# Side-chain swaps in a nanobody against a Chromobacterium protein E-like domain

The target is a surface-adhesin protein E-like domain-containing protein from *Chromobacterium*, possibly represented here by a single domain. The binder is a 124-residue nanobody (VHH).

Target sequence: MLRVIAFVLALFVSSAHASSWDFTYFNPDQGALFIDSDSIAETPEGTVKFWALCAPRFERGKPVEAYAYRQSLYEVHCKQRLLAMPLTVRFDVDGASSEQAFEEAQMEDIQPDTQEDFLWTYICKPQQRPEMAVAMRQGIQIFLLEQRRYVRELLAFQHGKGR

Starting nanobody: QVQLQESGGGLVQAGGSLRLSCTTSGFTSSNLPASWFRQAPGEEREFVGAIGSDGGDTDYADSVKGRFTISRDNAKNTFYLQMNSLKTEDTAVYYCAKLDGRLFWRTPIPTLYWGQGTQVTVSS

Folding the sequences together gives this model.
Amino acid sequence: MLRVIAFVLALFVSSAHASSWDFTYFNPDQGALFIDSDSIAETPEGTVKFWALCAPRFERGKPVEAYAYRQSLYEVHCKQRLLAMPLTVRFDVDGASSEQAFEEAQMEDIQPDTQEDFLWTYICKPQQRPEMAVAMRQGIQIFLLEQRRYVRELLAFQHGKGR
Amino acid sequence: QVQLQESGGGLVQAGGSLRLSCTTSGFTSSNLPASWFRQAPGEEREFVGAIGSDGGDTDYADSVKGRFTISRDNAKNTFYLQMNSLKTEDTAVYYCAKLDGRLFWRTPIPTLYWGQGTQVTVSS
């Protein structure tokens, strides 16, 4: 418990660095997924900690979530294919954030074709990283500005239509 | 076929002002998200600011907040960077960029398109 909290706090402090967001995956149902390549760190226990960003895509007719994107701290065990998410920070359409920490986050099995599976693949199999992963490193601020606008429009549509 | 061309760079004294323009062509819309970056010699290219589509929100790097303003004129396919209270630390090559916002919904990868750069030199 204390060791996990202290390690999370140390990574949280270092996340104040300029981030290098690598594009890892896009899925119409799950949105765009990025990994902060500057945050990747091995732990003394042999796991890997890193920050990831999810900018979800909302299809017409689905409820819009209360946030525009999230940044989450992950811990992955490459050989055992296990993953935990001890911390997540959600950002709303105005850029305001809310944080949720999970003091007892457990390593859980990674299911195929999930966001967790794509994160594991990027971290644990670097030879399989797409060439274009770095193409958006300098465009992340523009991308997130447009993501907030997109979600703001969806929220306005739902409230204006009573849906 | 996509093109972005910066103009308005030059030499200016510290405390002065300068306005950069970025004229674009070949994009599917004049209203795509747009941005300015800069690069000093030996440094990585850094974000300066961005403006969203349809008169959306703006965002600025902390180092330029309150001094720099991004604006756009979609009828002229042009966006601008107004730089006030310039410092010698603002000396850099300035690049404009546009993000094809339609790609968020139709393709797997959003694409950032770059201009060629214009030199800004702030003398003391």

Residues are numbered sequentially along each chain, not by an antibody scheme. All structures and binding effects described here are computed estimates that experiments would have to confirm.

The site is mostly helical. It combines the target's nonpolar Met132, Met136, Ile142, Phe143 and Leu145 with its charged Glu146, Arg149 and Arg152, alongside strand residues such as Phe23. The nanobody meets it with all three binding loops (CDR1, CDR2 and CDR3) and part of its framework. Each mutant is made from, and compared with, the working design: the highest-ranked sequence so far.

## S53Y/D57Y/T107Y

Placing tyrosines at CDR2 positions 53 and 57 and CDR3 position 107 gives a mutant that ranks lower. In the starting nanobody, Ser53 hydrogen-bonds to target Glu146 and Arg149, Asp57 forms a salt bridge with target Arg152, and Thr107 grazes target Phe26. The mutant cannot be placed reliably, so disruption of those polar contacts is only a plausible explanation.

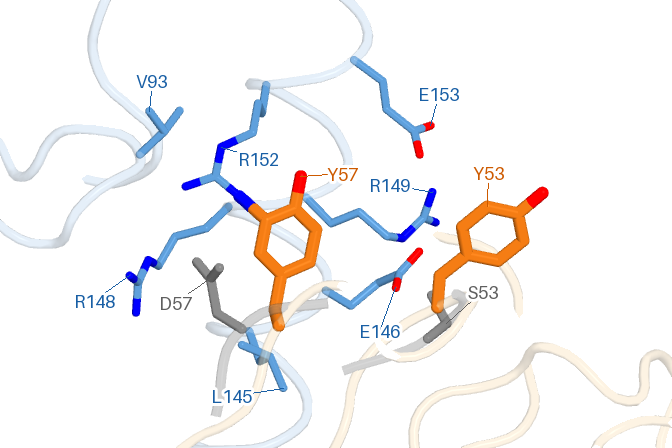
D57Y and S53Y near target Glu146, Arg149 and Arg152, with old side chains in gray, new ones in orange and target residues in blue. Throughout, dashed lines are the polar contacts of just the one model drawn; the description keeps to bonds found in a majority of the models.

## L99F/F104E/P108L

These CDR3 swaps leave the ranking about level and are not kept. Binder Leu99 lies against target Met136 and Ile142, whereas phenylalanine meets Gly139 and Ile142. Glutamate at 104 gives up the old ring's contacts with target Phe143 and Glu146, and position 108 has no lasting partner either way. The contacts do not explain why these losses cost so little.

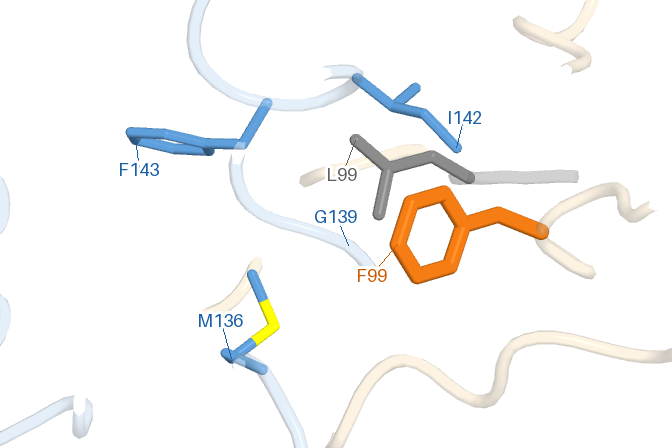
L99F beside target Met136, Gly139, Ile142 and Phe143.

## F104L

With leucine replacing CDR3 Phe104, the mutant ranks about the same. Both side chains rest against target Phe143 and Glu146, suggesting that this contact needs no aromatic ring. The starting sequence remains the working design.

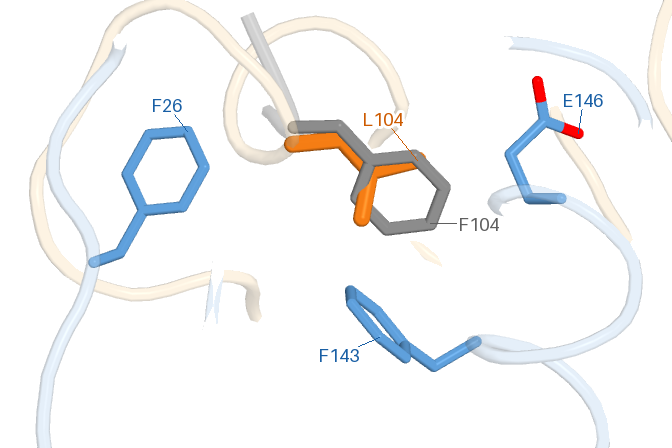
F104L with target Phe26, Phe143 and Glu146.

## G101I

Exchanging CDR3 Gly101 for isoleucine is strongly favored by the calculation. Glycine makes no persistent target contact, while isoleucine reaches target Phe143. Covering an aromatic surface with a branched hydrocarbon probably supplies the gain, and a less flexible loop may help. Binder Asp54 loses its packing against target Arg149, apparently an affordable cost. This mutant becomes the working design.

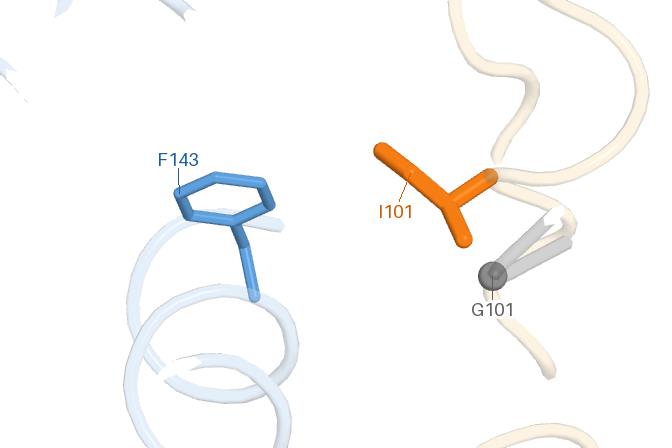
G101I beside target Phe143, with the old binder laid onto the new pose.

## A50W/D57W/I109F

Tryptophans at CDR2 positions 50 and 57, with phenylalanine at CDR3 position 109, rank far lower. Beforehand, binder Ala50 skims target Ile142 and Leu145, Asp57 lies against target Leu145 and Arg149 while pairing with Arg152, and Ile109 contacts target Phe23 and Met132. No dependable arrangement emerges for the mutant. Crowding and loss of the salt bridge are both possible causes.

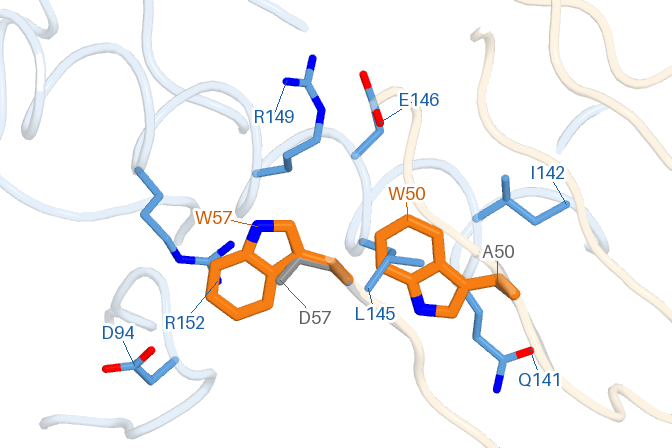
D57W and A50W near target Ile142, Leu145 and Arg152, with the mutant laid onto the earlier design's pose.

## L99F/T111V

This CDR3 pair is strongly disfavored. In the working design, Leu99 nestles against target Met136, Ile142 and Phe143, and Thr111 has no stable target partner. The mutant's placement is uncertain. Because L99F appeared earlier in a neutral combination, its effect may depend on neighbors such as binder Ile101, or T111V may be responsible.

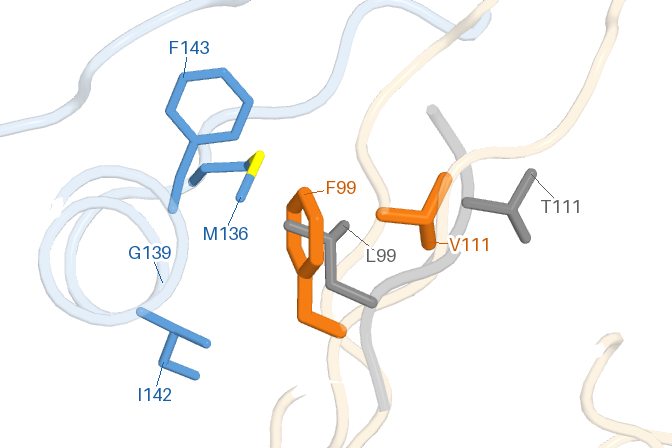
L99F and T111V with target Met136, Ile142 and Phe143.

## P33F/I109F

With phenylalanine at CDR1 position 33 and CDR3 position 109, the design ranks much lower. Binder Pro33 sits against target Ile142 and Glu146. Its replacement meets target Leu145, Glu146 and Arg149, with a backbone hydrogen bond to Glu146. Position 109 keeps target Phe23 but loses Met132. The nanobody shifts, and its Leu99 also leaves target Ile142, suggesting that the new contacts come at the expense of central hydrophobic packing.

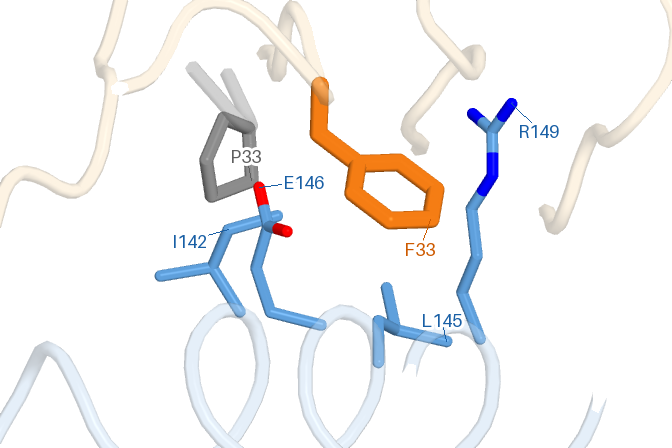
P33F among target Ile142, Leu145, Glu146 and Arg149.

## I101Y

Tyrosine in place of CDR3 Ile101 ranks far lower. Close packing against target Phe143 dwindles to a glancing touch, and binder Leu112 moves from target Gln138 to Ile142. Together with the glycine result, this suggests that shape matters at 101: glycine offers too little surface, while the long, flat tyrosine fits poorly.

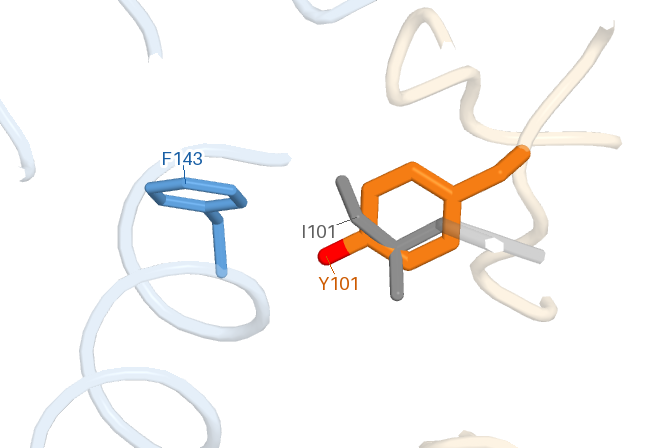
I101Y next to target Phe143.

## D57Y

On its own, the CDR2 swap D57Y is heavily disfavored by the calculation. Tyrosine lies along target Leu145, Arg148, Arg149 and Arg152 and hydrogen-bonds to Arg148, Arg152 and the Val93 backbone. Binder Asp59 even gains a salt bridge with target Arg148. However, a neutral ring cannot reproduce aspartate's charge pairing with target Arg152, which appears to be worth more than the added contacts.

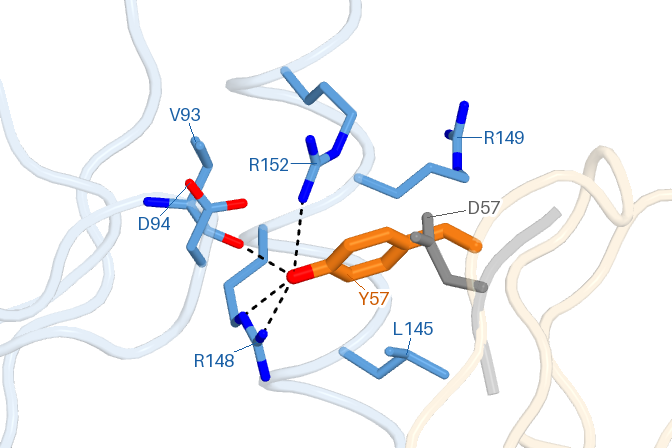
D57Y with target Val93, Leu145, Arg148, Arg149 and Arg152.

## D57G

Trimming binder Asp57 to glycine puts the mutant far lower in the ranking. The salt bridge to target Arg152 and packing against Arg149 disappear, leaving only a light touch on Leu145. Since large and small neutral replacements both fare badly, the missing carboxylate is a likelier common cause than crowding. The working design still carries only G101I.

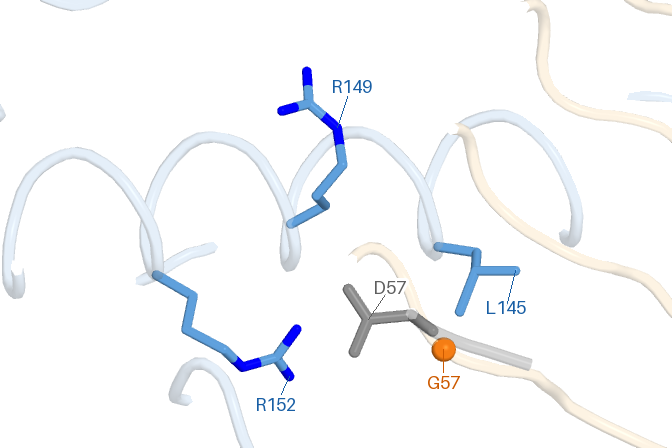
D57G near target Leu145, Arg149 and Arg152.

## P33E/F104Y

The calculation strongly disfavors glutamate at CDR1 position 33 combined with tyrosine at CDR3 position 104. Binder Pro33 contacts target Ile142 and Glu146, while Phe104 has no consistent partner in this working design. The mutant yields no trustworthy pose, but a carboxylate would plausibly be ill-suited between a hydrophobic side chain and another acid.

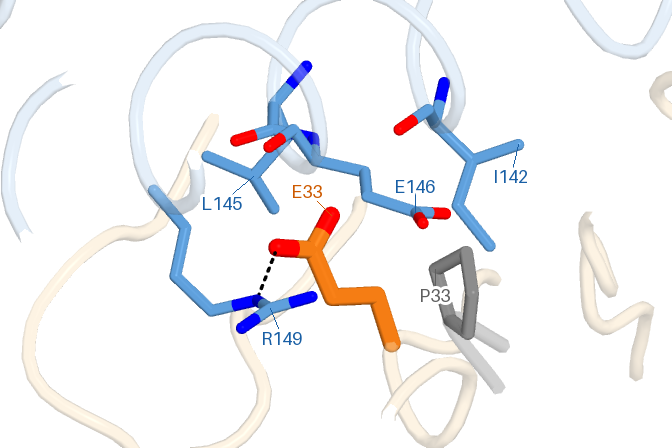
P33E with target Ile142, Leu145, Glu146 and Arg149.

## P33K/G52D/P108I

This mutant, with a swap in each CDR, ranks much lower. Lysine replaces the proline lying against target Ile142 and Glu146. Aspartate replaces a glycine that brushes target Leu145 and Glu146, and isoleucine a proline that just reaches target Phe23. The new contacts cannot be assigned with confidence, though forcing charges against partly nonpolar surface could be costly.

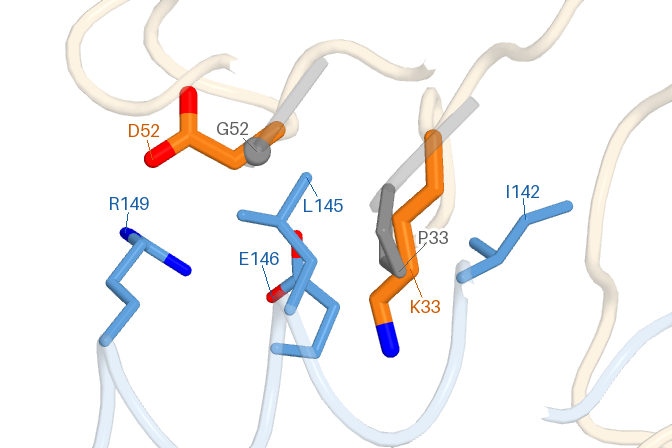
P33K and G52D near target Ile142, Leu145, Glu146 and Arg149.

## G52T/W105Y/I109W

Combining G52T in CDR2 with W105Y and I109W in CDR3 ranks higher. Where glycine made only slight contact, binder Thr52 packs against target Leu145 and Arg149, and binder Asp59 now meets Leu145 too. Binder Trp109 retains isoleucine's contacts with target Phe23 and Met132 and extends to Thr24 and Pro130. Position 105 has no steady partner immediately before or after the swap. Added packing at 52 or 109 probably helps, but their effects cannot be separated. All three swaps are carried forward.

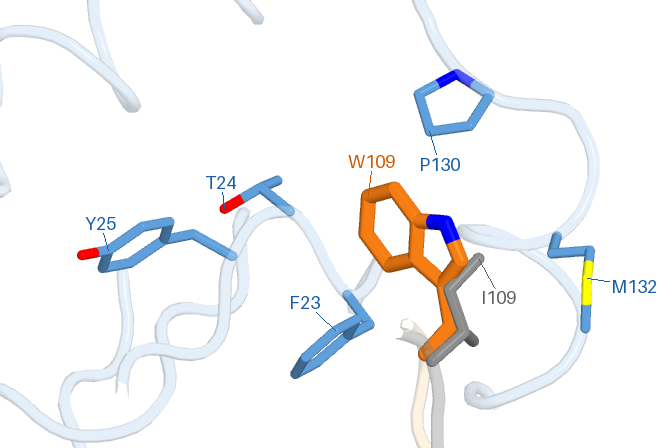
I109W with target Phe23, Thr24, Pro130 and Met132.

## L99Y/P110L

Together, these CDR3 swaps are strongly disfavored. Tyrosine at 99 keeps leucine's partners, target Met136, Ile142 and Phe143. Leucine at 110, however, loses proline's contacts with target Phe23 and Met136, and binder Ile101 comes away from target Phe143. Either the larger ring or the loss of proline's backbone constraint could be reshaping the loop.

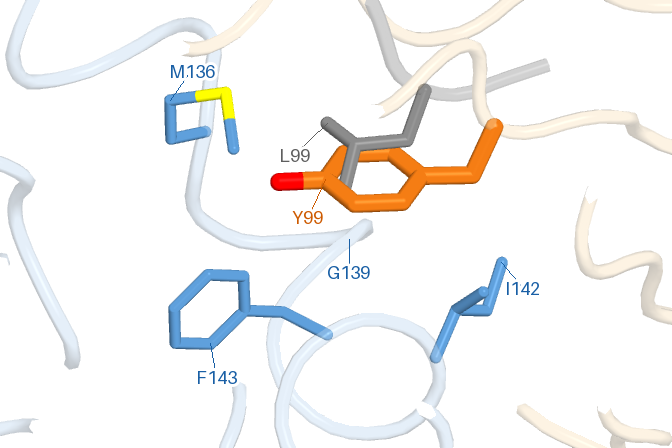
L99Y beside target Met136, Ile142 and Phe143.

## F104I

Isoleucine at CDR3 position 104 leaves the ranking essentially unchanged. The phenylalanine has no sustained target contact here, and isoleucine merely grazes target Phe26, so little is lost or gained. The working design keeps Phe104.

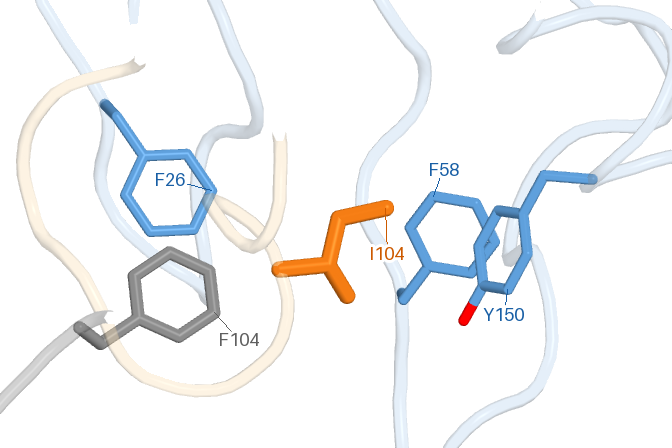
F104I with target Phe26, Phe58 and Tyr150, the old binder laid onto the new pose.

## Y105W/P108G

Returning CDR3 position 105 to tryptophan while changing Pro108 to glycine is favored by the calculation. Unlike the disengaged tyrosine, binder Trp105 settles against target Gly31, Ala32, Arg57 and Phe143. Binder Phe104 gains target Phe23, Ala32 and Phe143, although binder Trp109 and Pro110 release Phe23. Position 108, previously without a steady partner, only skims target Phe23 and Phe26. Tryptophan at 105 was unengaged in an earlier working design, so glycine's flexibility may help the loop seat its rings. Both swaps are kept.

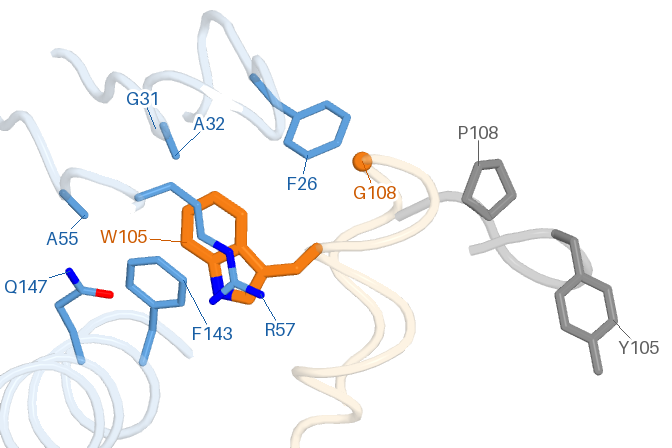
Y105W and P108G with target Phe26, Gly31, Ala32, Arg57 and Phe143, the old binder laid onto the new pose.

## G52T/G101I/P108G/I109W

These net swaps define the best design of the series, which ranks far higher than the start and has a confidently predicted interface.

Final nanobody: QVQLQESGGGLVQAGGSLRLSCTTSGFTSSNLPASWFRQAPGEEREFVGAITSDGGDTDYADSVKGRFTISRDNAKNTFYLQMNSLKTEDTAVYYCAKLDIRLFWRTGWPTLYWGQGTQVTVSS

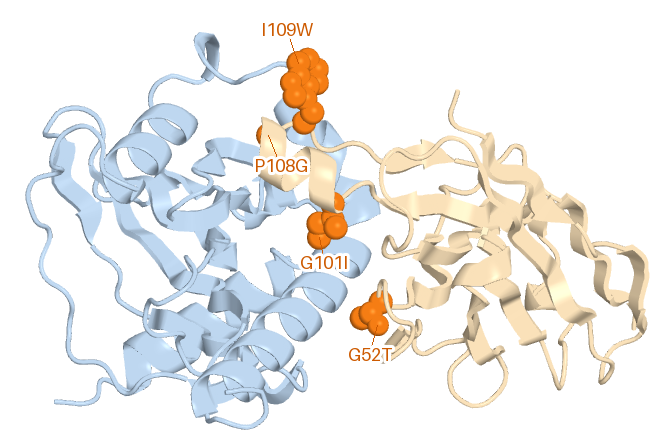
The final complex, with the target pale blue, the binder pale orange and side chains that differ from the start as orange spheres.

## What this target wants from a binder

The predictions favor closely fitted nonpolar side chains over target Met136, Ile142 and Phe143, supplied by binder Pro33, Leu99, Ile101 and Pro110. The clearest case is position 101, where isoleucine far outranks glycine and tyrosine. Nearby, the binder's framework aromatics Phe37, Phe47 and Trp114 cover target Gln138 and Gln141.

At the charged part of the site, the predictions favor keeping binder Asp57 opposite target Arg152. The best design also retains Ser53, hydrogen-bonded to target Glu146 and Arg149. A compact Thr52, broad tryptophans at 105 and 109, and a flexible Gly108 are favored in combinations, without individual proof. Binder position 104 tolerates leucine or isoleucine in the backgrounds tested.

The swaps to avoid are those that remove the charge at 57 or loosen the fit at 101. Bulky or charged residues at 33, large rings at 50 or 53, and loss of Pro110 also warrant caution, though each is disfavored only in company with other swaps. Extra contacts alone do not ensure stronger predicted binding when they displace a salt bridge or well-fitted hydrophobic packing.